User: How can a nanobody grip a surface that mixes charged side chains with nonpolar patches? The target is a CheY-like chemotaxis protein from Verrucomicrobiaceae.

Target: MSDTPISAPSAHGGPLKVLVVDDGRSSADVLGLFFELEGHQVTVVYDGSSALEKVREVPPDLIVMDLNMPGLSGYETAGMIREMEGGGGIHLYALSGGLADVEGVKAREAGFDGFLPKPVVPDDLRALLAGLPV

Starting nanobody: QVQLQESGGGLVQAGGSLRLSCAVSGSVSSIYSVGWYRQAPGKQREFVASIIRSGITAYRDSVKGRFTISRDNAKNTVYLQMNSLKPEDTAVYYCNANTNPYWTSYSPDSYWGQGTQVTVSS

Backbone model:
Amino acid sequence: MSDTPISAPSAHGGPLKVLVVDDGRSSADVLGLFFELEGHQVTVVYDGSSALEKVREVPPDLIVMDLNMPGLSGYETAGMIREMEGGGGIHLYALSGGLADVEGVKAREAGFDGFLPKPVVPDDLRALLAGLPV
Amino acid sequence: QVQLQESGGGLVQAGGSLRLSCAVSGSVSSIYSVGWYRQAPGKQREFVASIIRSGITAYRDSVKGRFTISRDNAKNTVYLQMNSLKPEDTAVYYCNANTNPYWTSYSPDSYWGQGTQVTVSS
Repeated sequence: MSDTPISAPSAHGGPLKVLVVDDGRSSADVLGLFFELEGHQVTVVYDGSSALEKVREVPPDLIVMDLNMPGLSGYETAGMIREMEGGGGIHLYALSGGLADVEGVKAREAGFDGFLPKPVVPDDLRALLAGLPV
Repeated sequence: QVQLQESGGGLVQAGGSLRLSCAVSGSVSSIYSVGWYRQAPGKQREFVASIIRSGITAYRDSVKGRFTISRDNAKNTVYLQMNSLKPEDTAVYYCNANTNPYWTSYSPDSYWGQGTQVTVSS
């Protein structure tokens, strides 16, 4: 009998490829800096279309993405990522500045693995990283 | 301090129906959401449906119109009515509860049942 969790942890030997997506430039840059200082390879973009381009170029391990962006929303962007080949394996975390009840429901439906409040603090990000399956 | 027990799984022919139950006990008043996830062999766990404290529901696109999540607060039980079942719905179904509106799949604020097998034969 196996009681393995559906996202069973495995060892990761090196840095993650992290994509930060947020139309708030200073917020995105601060998040990007956090991941760089933790030793990860970071790309920062400021809209959903740019995020899709980057995922196609070099699929990341982790995406941290704001939900409310002009043009393509975080919800729409997430849906498109999940439809890509290999997109189901990308860890995808939503950042919410709005109403938790409404946004949380939509984030689950869009395929996010997590739904976090803004502002995102370092302890939350460390907990996210520590909990990722490898 | 939340315990979840799933029931209602089984073998059913394609086009058939099953109703899953998730009995919730312990610190029930602390629960924000209850939902269902499923995992087929060799695949990652995927979201199926959820209901939050206010009664708002969410569904995976592939189950919308076929599955209905509901809640009986008097019995502290959440149900997943699964109609028009397809072989693709074959999986172990897990009940999940969260105690706050912000969640990660790997958080200690997230509680899981042991799972119930659903098998849909063609």

Expert: It must cover those patches while giving buried charges polar partners. All structures and outcomes here are computed predictions, untested by experiment. Numbering is sequential along each chain, not by antibody convention. Each trial mutates the best binder so far, the reference.

User: Binder Tyr106 rests against target Gly131 and Pro133. Does mutating tyrosine 106 to glutamate leave less affinity than the reference has?

Expert: Yes, far less is predicted. No reliable pose emerges, perhaps because a carboxylate cannot replace a ring on this nonpolar patch.

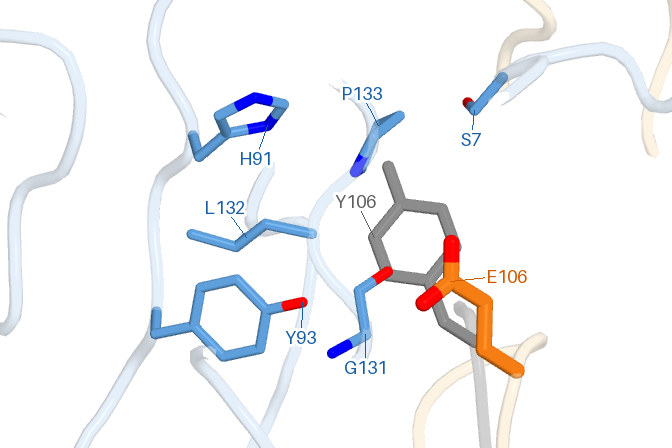
Tyrosine 106 to glutamate, overlaid on the reference pose, with the old side chain gray, the new orange, and target residues, including Gly131 and Pro133, blue. These views use one predicted model apiece and draw its polar contacts as dashes; the text follows the consensus of the predictions, so the two can differ.

User: Binder Ile52 meets target Asp101, and binder Thr104 meets target Tyr93 and Gly114. Which way do isoleucine 52 to threonine and threonine 104 to leucine shift affinity?

Expert: Sharply downward, in the prediction. The binder's placement is uncertain, and neither mutation can be blamed alone.

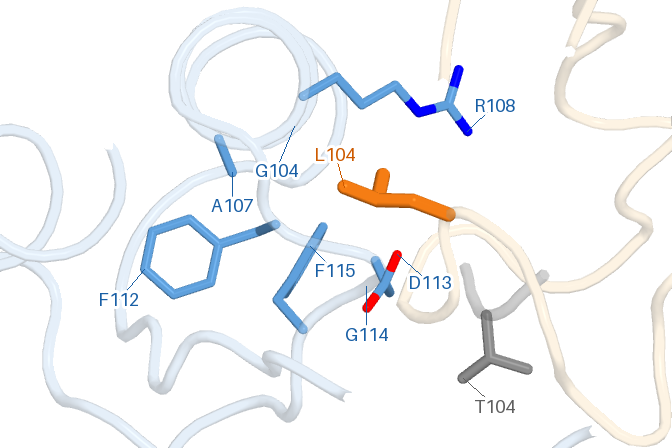
Threonine 104 to leucine, with target Arg108, Gly114 and Phe115.

User: Binder Trp103 lies against target Arg108 and Phe112 through Phe115, pairing backbones with Phe115. Is the binder stronger or weaker with tryptophan 103 to asparagine plus isoleucine 52 to tyrosine, beside target Asp101?

Expert: Much weaker, as modelled, with no dependable pose. Losing the broad indole surface plausibly hurts, though the added tyrosine may too.

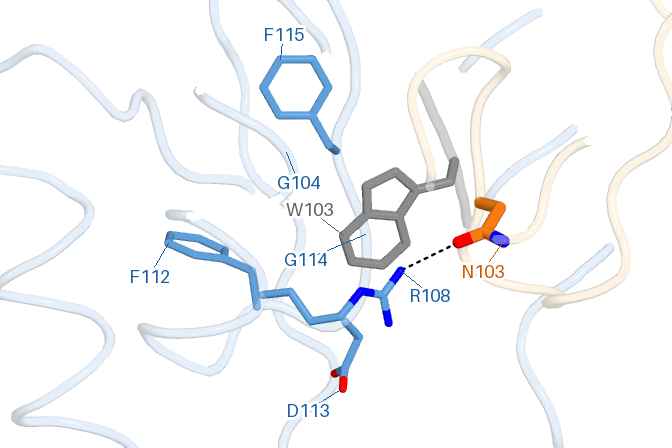
Tryptophan 103 to asparagine, with target Arg108, Phe112 and Phe115.

User: Binder Ser33 grazes target Arg108, and binder Ala58 contacts target Val105 and Glu109. Do serine 33 to leucine and alanine 58 to leucine reduce affinity?

Expert: Yes, computed affinity falls steeply. The complex is poorly defined; either leucine may be too bulky.

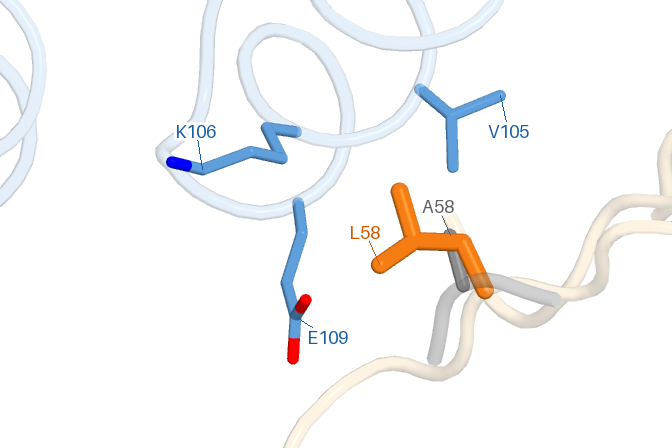
Alanine 58 to leucine, with target Val105, Lys106 and Glu109.

User: Binder Tyr59 hydrogen-bonds through its backbone to target Glu109, and binder Pro101 brushes target Ala100 and Phe115. How would you categorise tyrosine 59 to lysine with proline 101 to valine?

Expert: Affinity-reducing, by prediction. New contacts cannot be placed reliably. Losing proline might loosen the CDR3 loop, but that effect is not isolated.

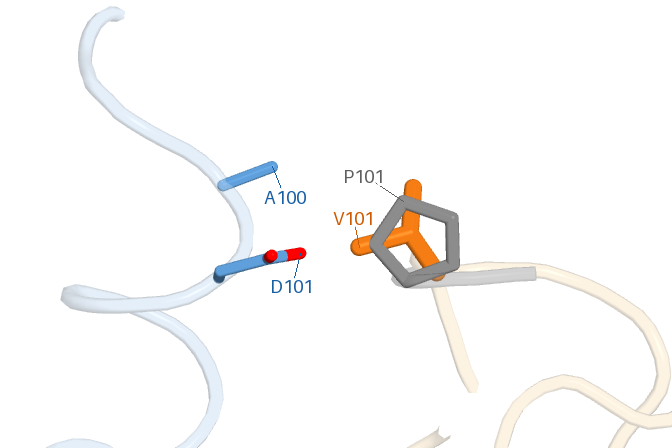
Proline 101 to valine, with target Ala100 and Asp101.

User: Binder Ser105 hydrogen-bonds to the backbone of target Asp113, while binder Ser33 skims target Arg108. Do serine 33 to glutamate and serine 105 to aspartate improve or spoil binding?

Expert: They improve predicted binding, and both enter the reference. Binder Glu33 forms a salt bridge with target Arg108. Binder Asp105 keeps the bond between backbones but brings like charge near target Asp113. The bridge probably outweighs that repulsion, though neither mutation is tested alone.

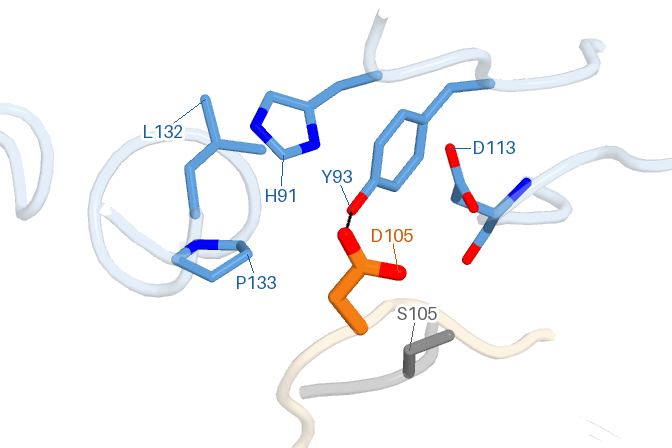
Serine 105 to aspartate, with target Tyr93 and Asp113.

User: Binder Tyr32 contacts and hydrogen-bonds to target Asp101; binder Tyr102 covers target Ala100, Phe115, Leu116 and Pro117. Do tyrosine 32 to arginine and tyrosine 102 to leucine leave less affinity?

Expert: Yes, much less is expected, and no clear pose forms. Arginine could complement the aspartate, but apparently does not compensate for losing both rings.

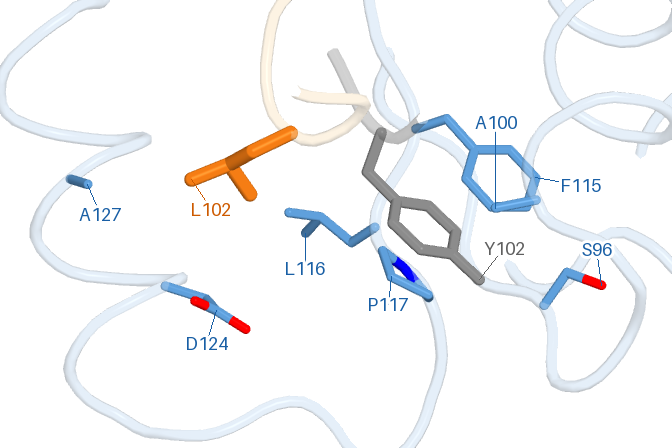
Tyrosine 102 to leucine, with target Phe115, Leu116 and Pro117.

User: At those same contacts, which way do tyrosine 32 to valine and tyrosine 102 to arginine move affinity?

Expert: Far downward, as computed, again without a trustworthy pose. Valine lacks the hydrogen-bonding hydroxyl, and arginine probably suits the nonpolar patch poorly.

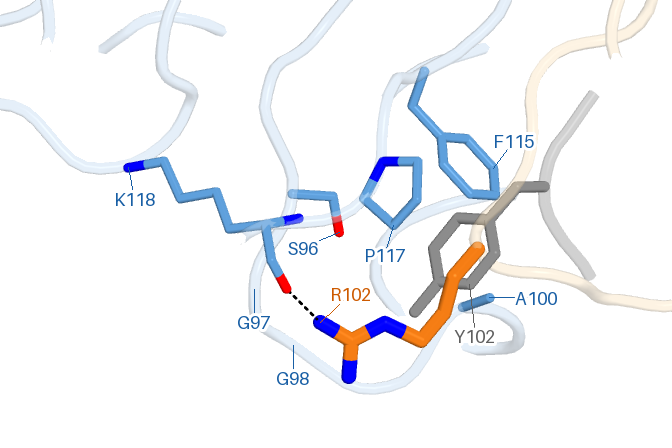
Tyrosine 102 to arginine, with target Ala100, Phe115 and Pro117.

User: Binder Ala58 now nestles against target Val105, Arg108 and Glu109. Does alanine 58 to arginine make a stronger or weaker binder?

Expert: A far weaker one is predicted, with its placement unresolved. Crowding, or repulsion from target Arg108, may outweigh any attraction to target Glu109.

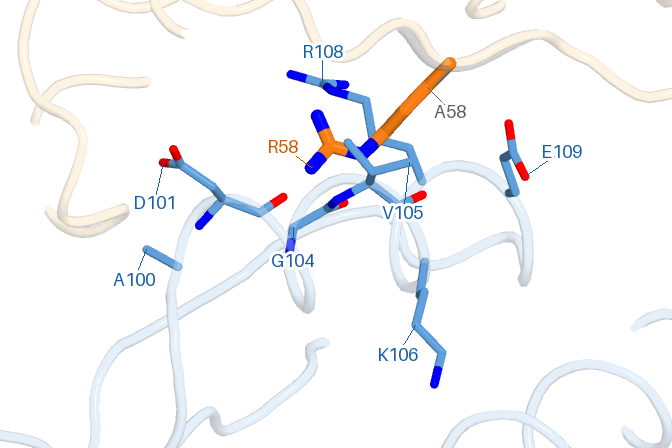
Alanine 58 to arginine, overlaid on the reference pose, with target Val105, Arg108 and Glu109.

User: Binder Tyr102 spans target Ala100 and Phe115 through Pro117. Does tyrosine 102 to histidine reduce affinity?

Expert: Yes, modelled affinity decreases. Histidine still meets target Phe115, Leu116 and Pro117 but loses Ala100, suggesting that the smaller, more polar ring covers this patch less well.

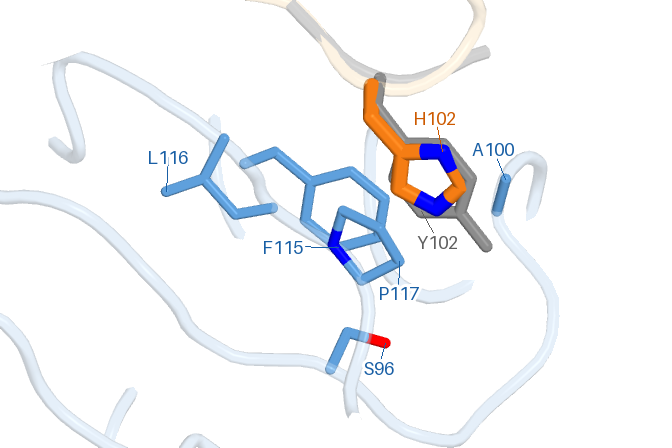
Tyrosine 102 to histidine, with target Ala100, Phe115 and Pro117.

User: Binder Ala58 adjoins target Val105, Arg108 and Glu109; binder Pro101 just reaches target Ala100 and Phe115. Categorise alanine 58 to tyrosine with proline 101 to phenylalanine.

Expert: Strongly affinity-reducing, in the prediction. No convincing pose appears. Bulk at binder position 58 is again a suspect, alongside altered loop shape.

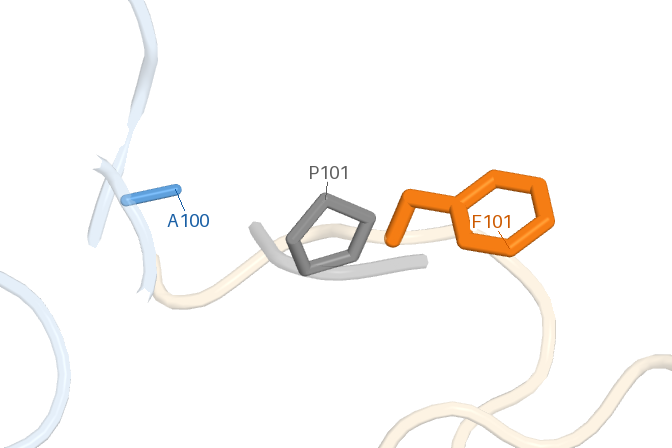
Proline 101 to phenylalanine, overlaid on the reference pose, with target Ala100.

User: Binder Ser50 lightly contacts target Arg108. Does serine 50 to threonine improve or spoil binding?

Expert: It is predicted to spoil it. Threonine makes fuller contact with that arginine, so the contacts do not explain the loss.

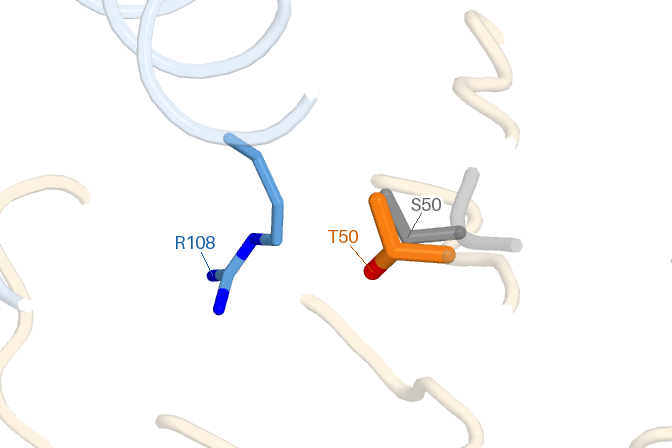
Serine 50 to threonine, with target Arg108.

User: Binder Ile56 leans on target Val105, and binder Tyr102 on the patch around target Phe115. Do isoleucine 56 to aspartate and tyrosine 102 to serine reduce affinity?

Expert: Yes, expected affinity drops greatly, leaving no reliable pose. Both mutations remove nonpolar surface, probably weakening the packing.

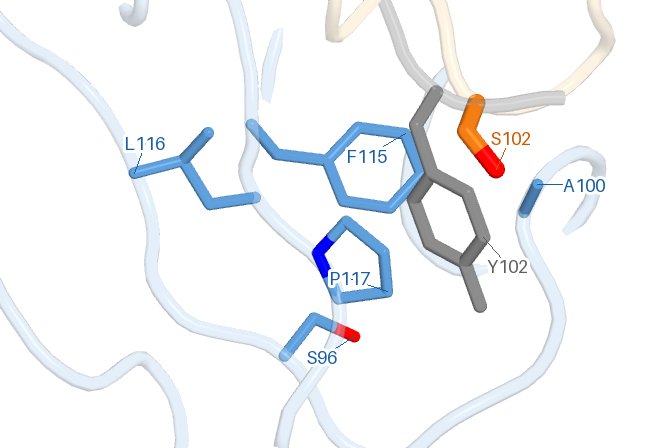
Tyrosine 102 to serine, with target Ala100, Phe115 and Pro117.

User: Binder Asp105 pairs backbones with target Asp113, their negative charges close together. Does aspartate 105 to proline leave less affinity?

Expert: No, more is predicted, and proline joins the reference. It loses the hydrogen bond and only grazes target Tyr93 and Asp113. Relieved repulsion or a stiffer loop may more than repay that loss.

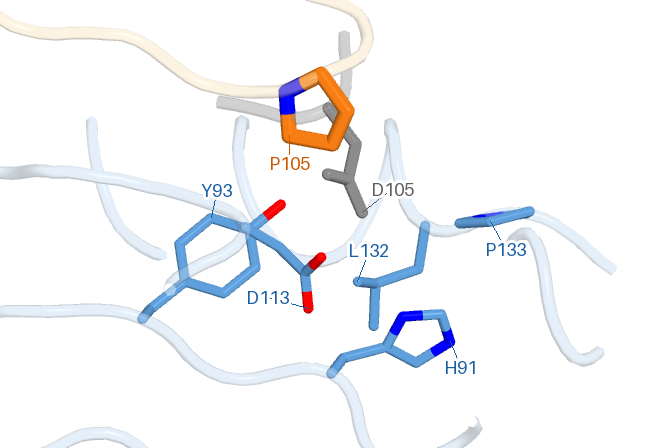
Aspartate 105 to proline, with target Tyr93 and Asp113.

User: Binder Ile52 touches target Asp101, and binder Thr104 touches target Tyr93. Which way do isoleucine 52 to proline and threonine 104 to alanine shift affinity?

Expert: Downward, by prediction. The proline makes no lasting contact, and the alanine only brushes target Tyr93, Asp113, Gly114 and Leu116. Lost packing at either position could be responsible.

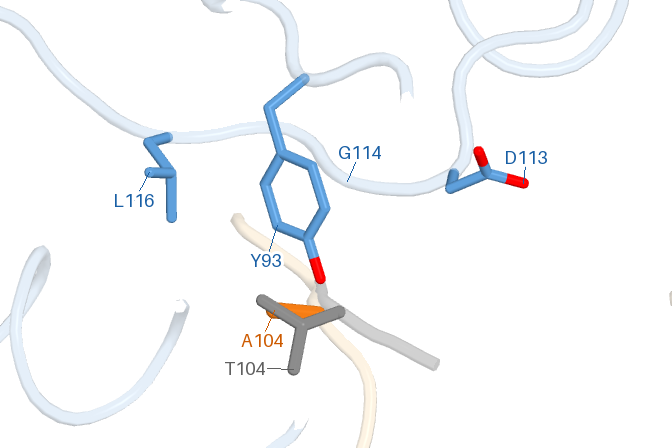
Threonine 104 to alanine, with target Tyr93, Asp113, Gly114 and Leu116.

User: Which design is best overall, and what does this target want?

Expert: The best carries serine 33 to glutamate and, by way of aspartate, serine 105 to proline. Its predicted binding is far better than the starting design's, with moderate confidence in the interface.

Final nanobody: QVQLQESGGGLVQAGGSLRLSCAVSGSVSSIYEVGWYRQAPGKQREFVASIIRSGITAYRDSVKGRFTISRDNAKNTVYLQMNSLKPEDTAVYYCNANTNPYWTPYSPDSYWGQGTQVTVSS

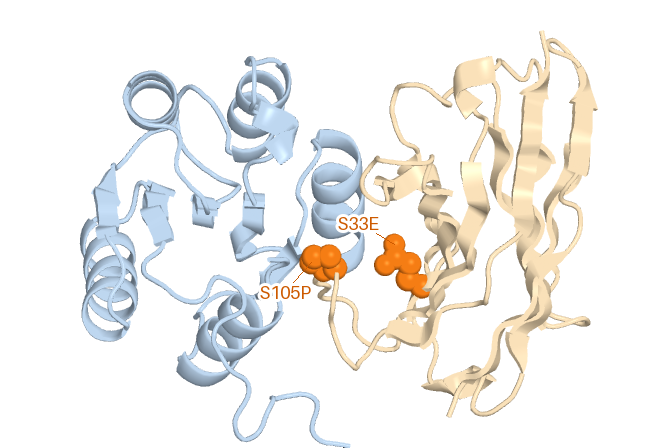
The final complex, with the target pale blue, the binder pale orange, and side chains that differ from the start as orange spheres.

The predictions favor large aromatics in the binder's CDR3: Tyr102 and Trp103 around target Phe115, and Tyr106 against target Pro133. They also favor partners for the target's charges. Binder Glu33, Tyr37 and Phe47 surround target Arg108, binder Tyr32 bonds to target Asp101, and binder Lys64 pairs with target Glu109. Binder Ile52, Ile56 and Thr104 supply packing that seems worth keeping. Many of these roles rest on modelled contacts or paired mutations alone.

Elsewhere on the binder, the predictions favor small residues at 50 and 58, and proline over aspartate at 105. They argue against shrinking or charging the aromatic contacts, crowding the target helix around Val105, and placing negative charge beside target Asp113.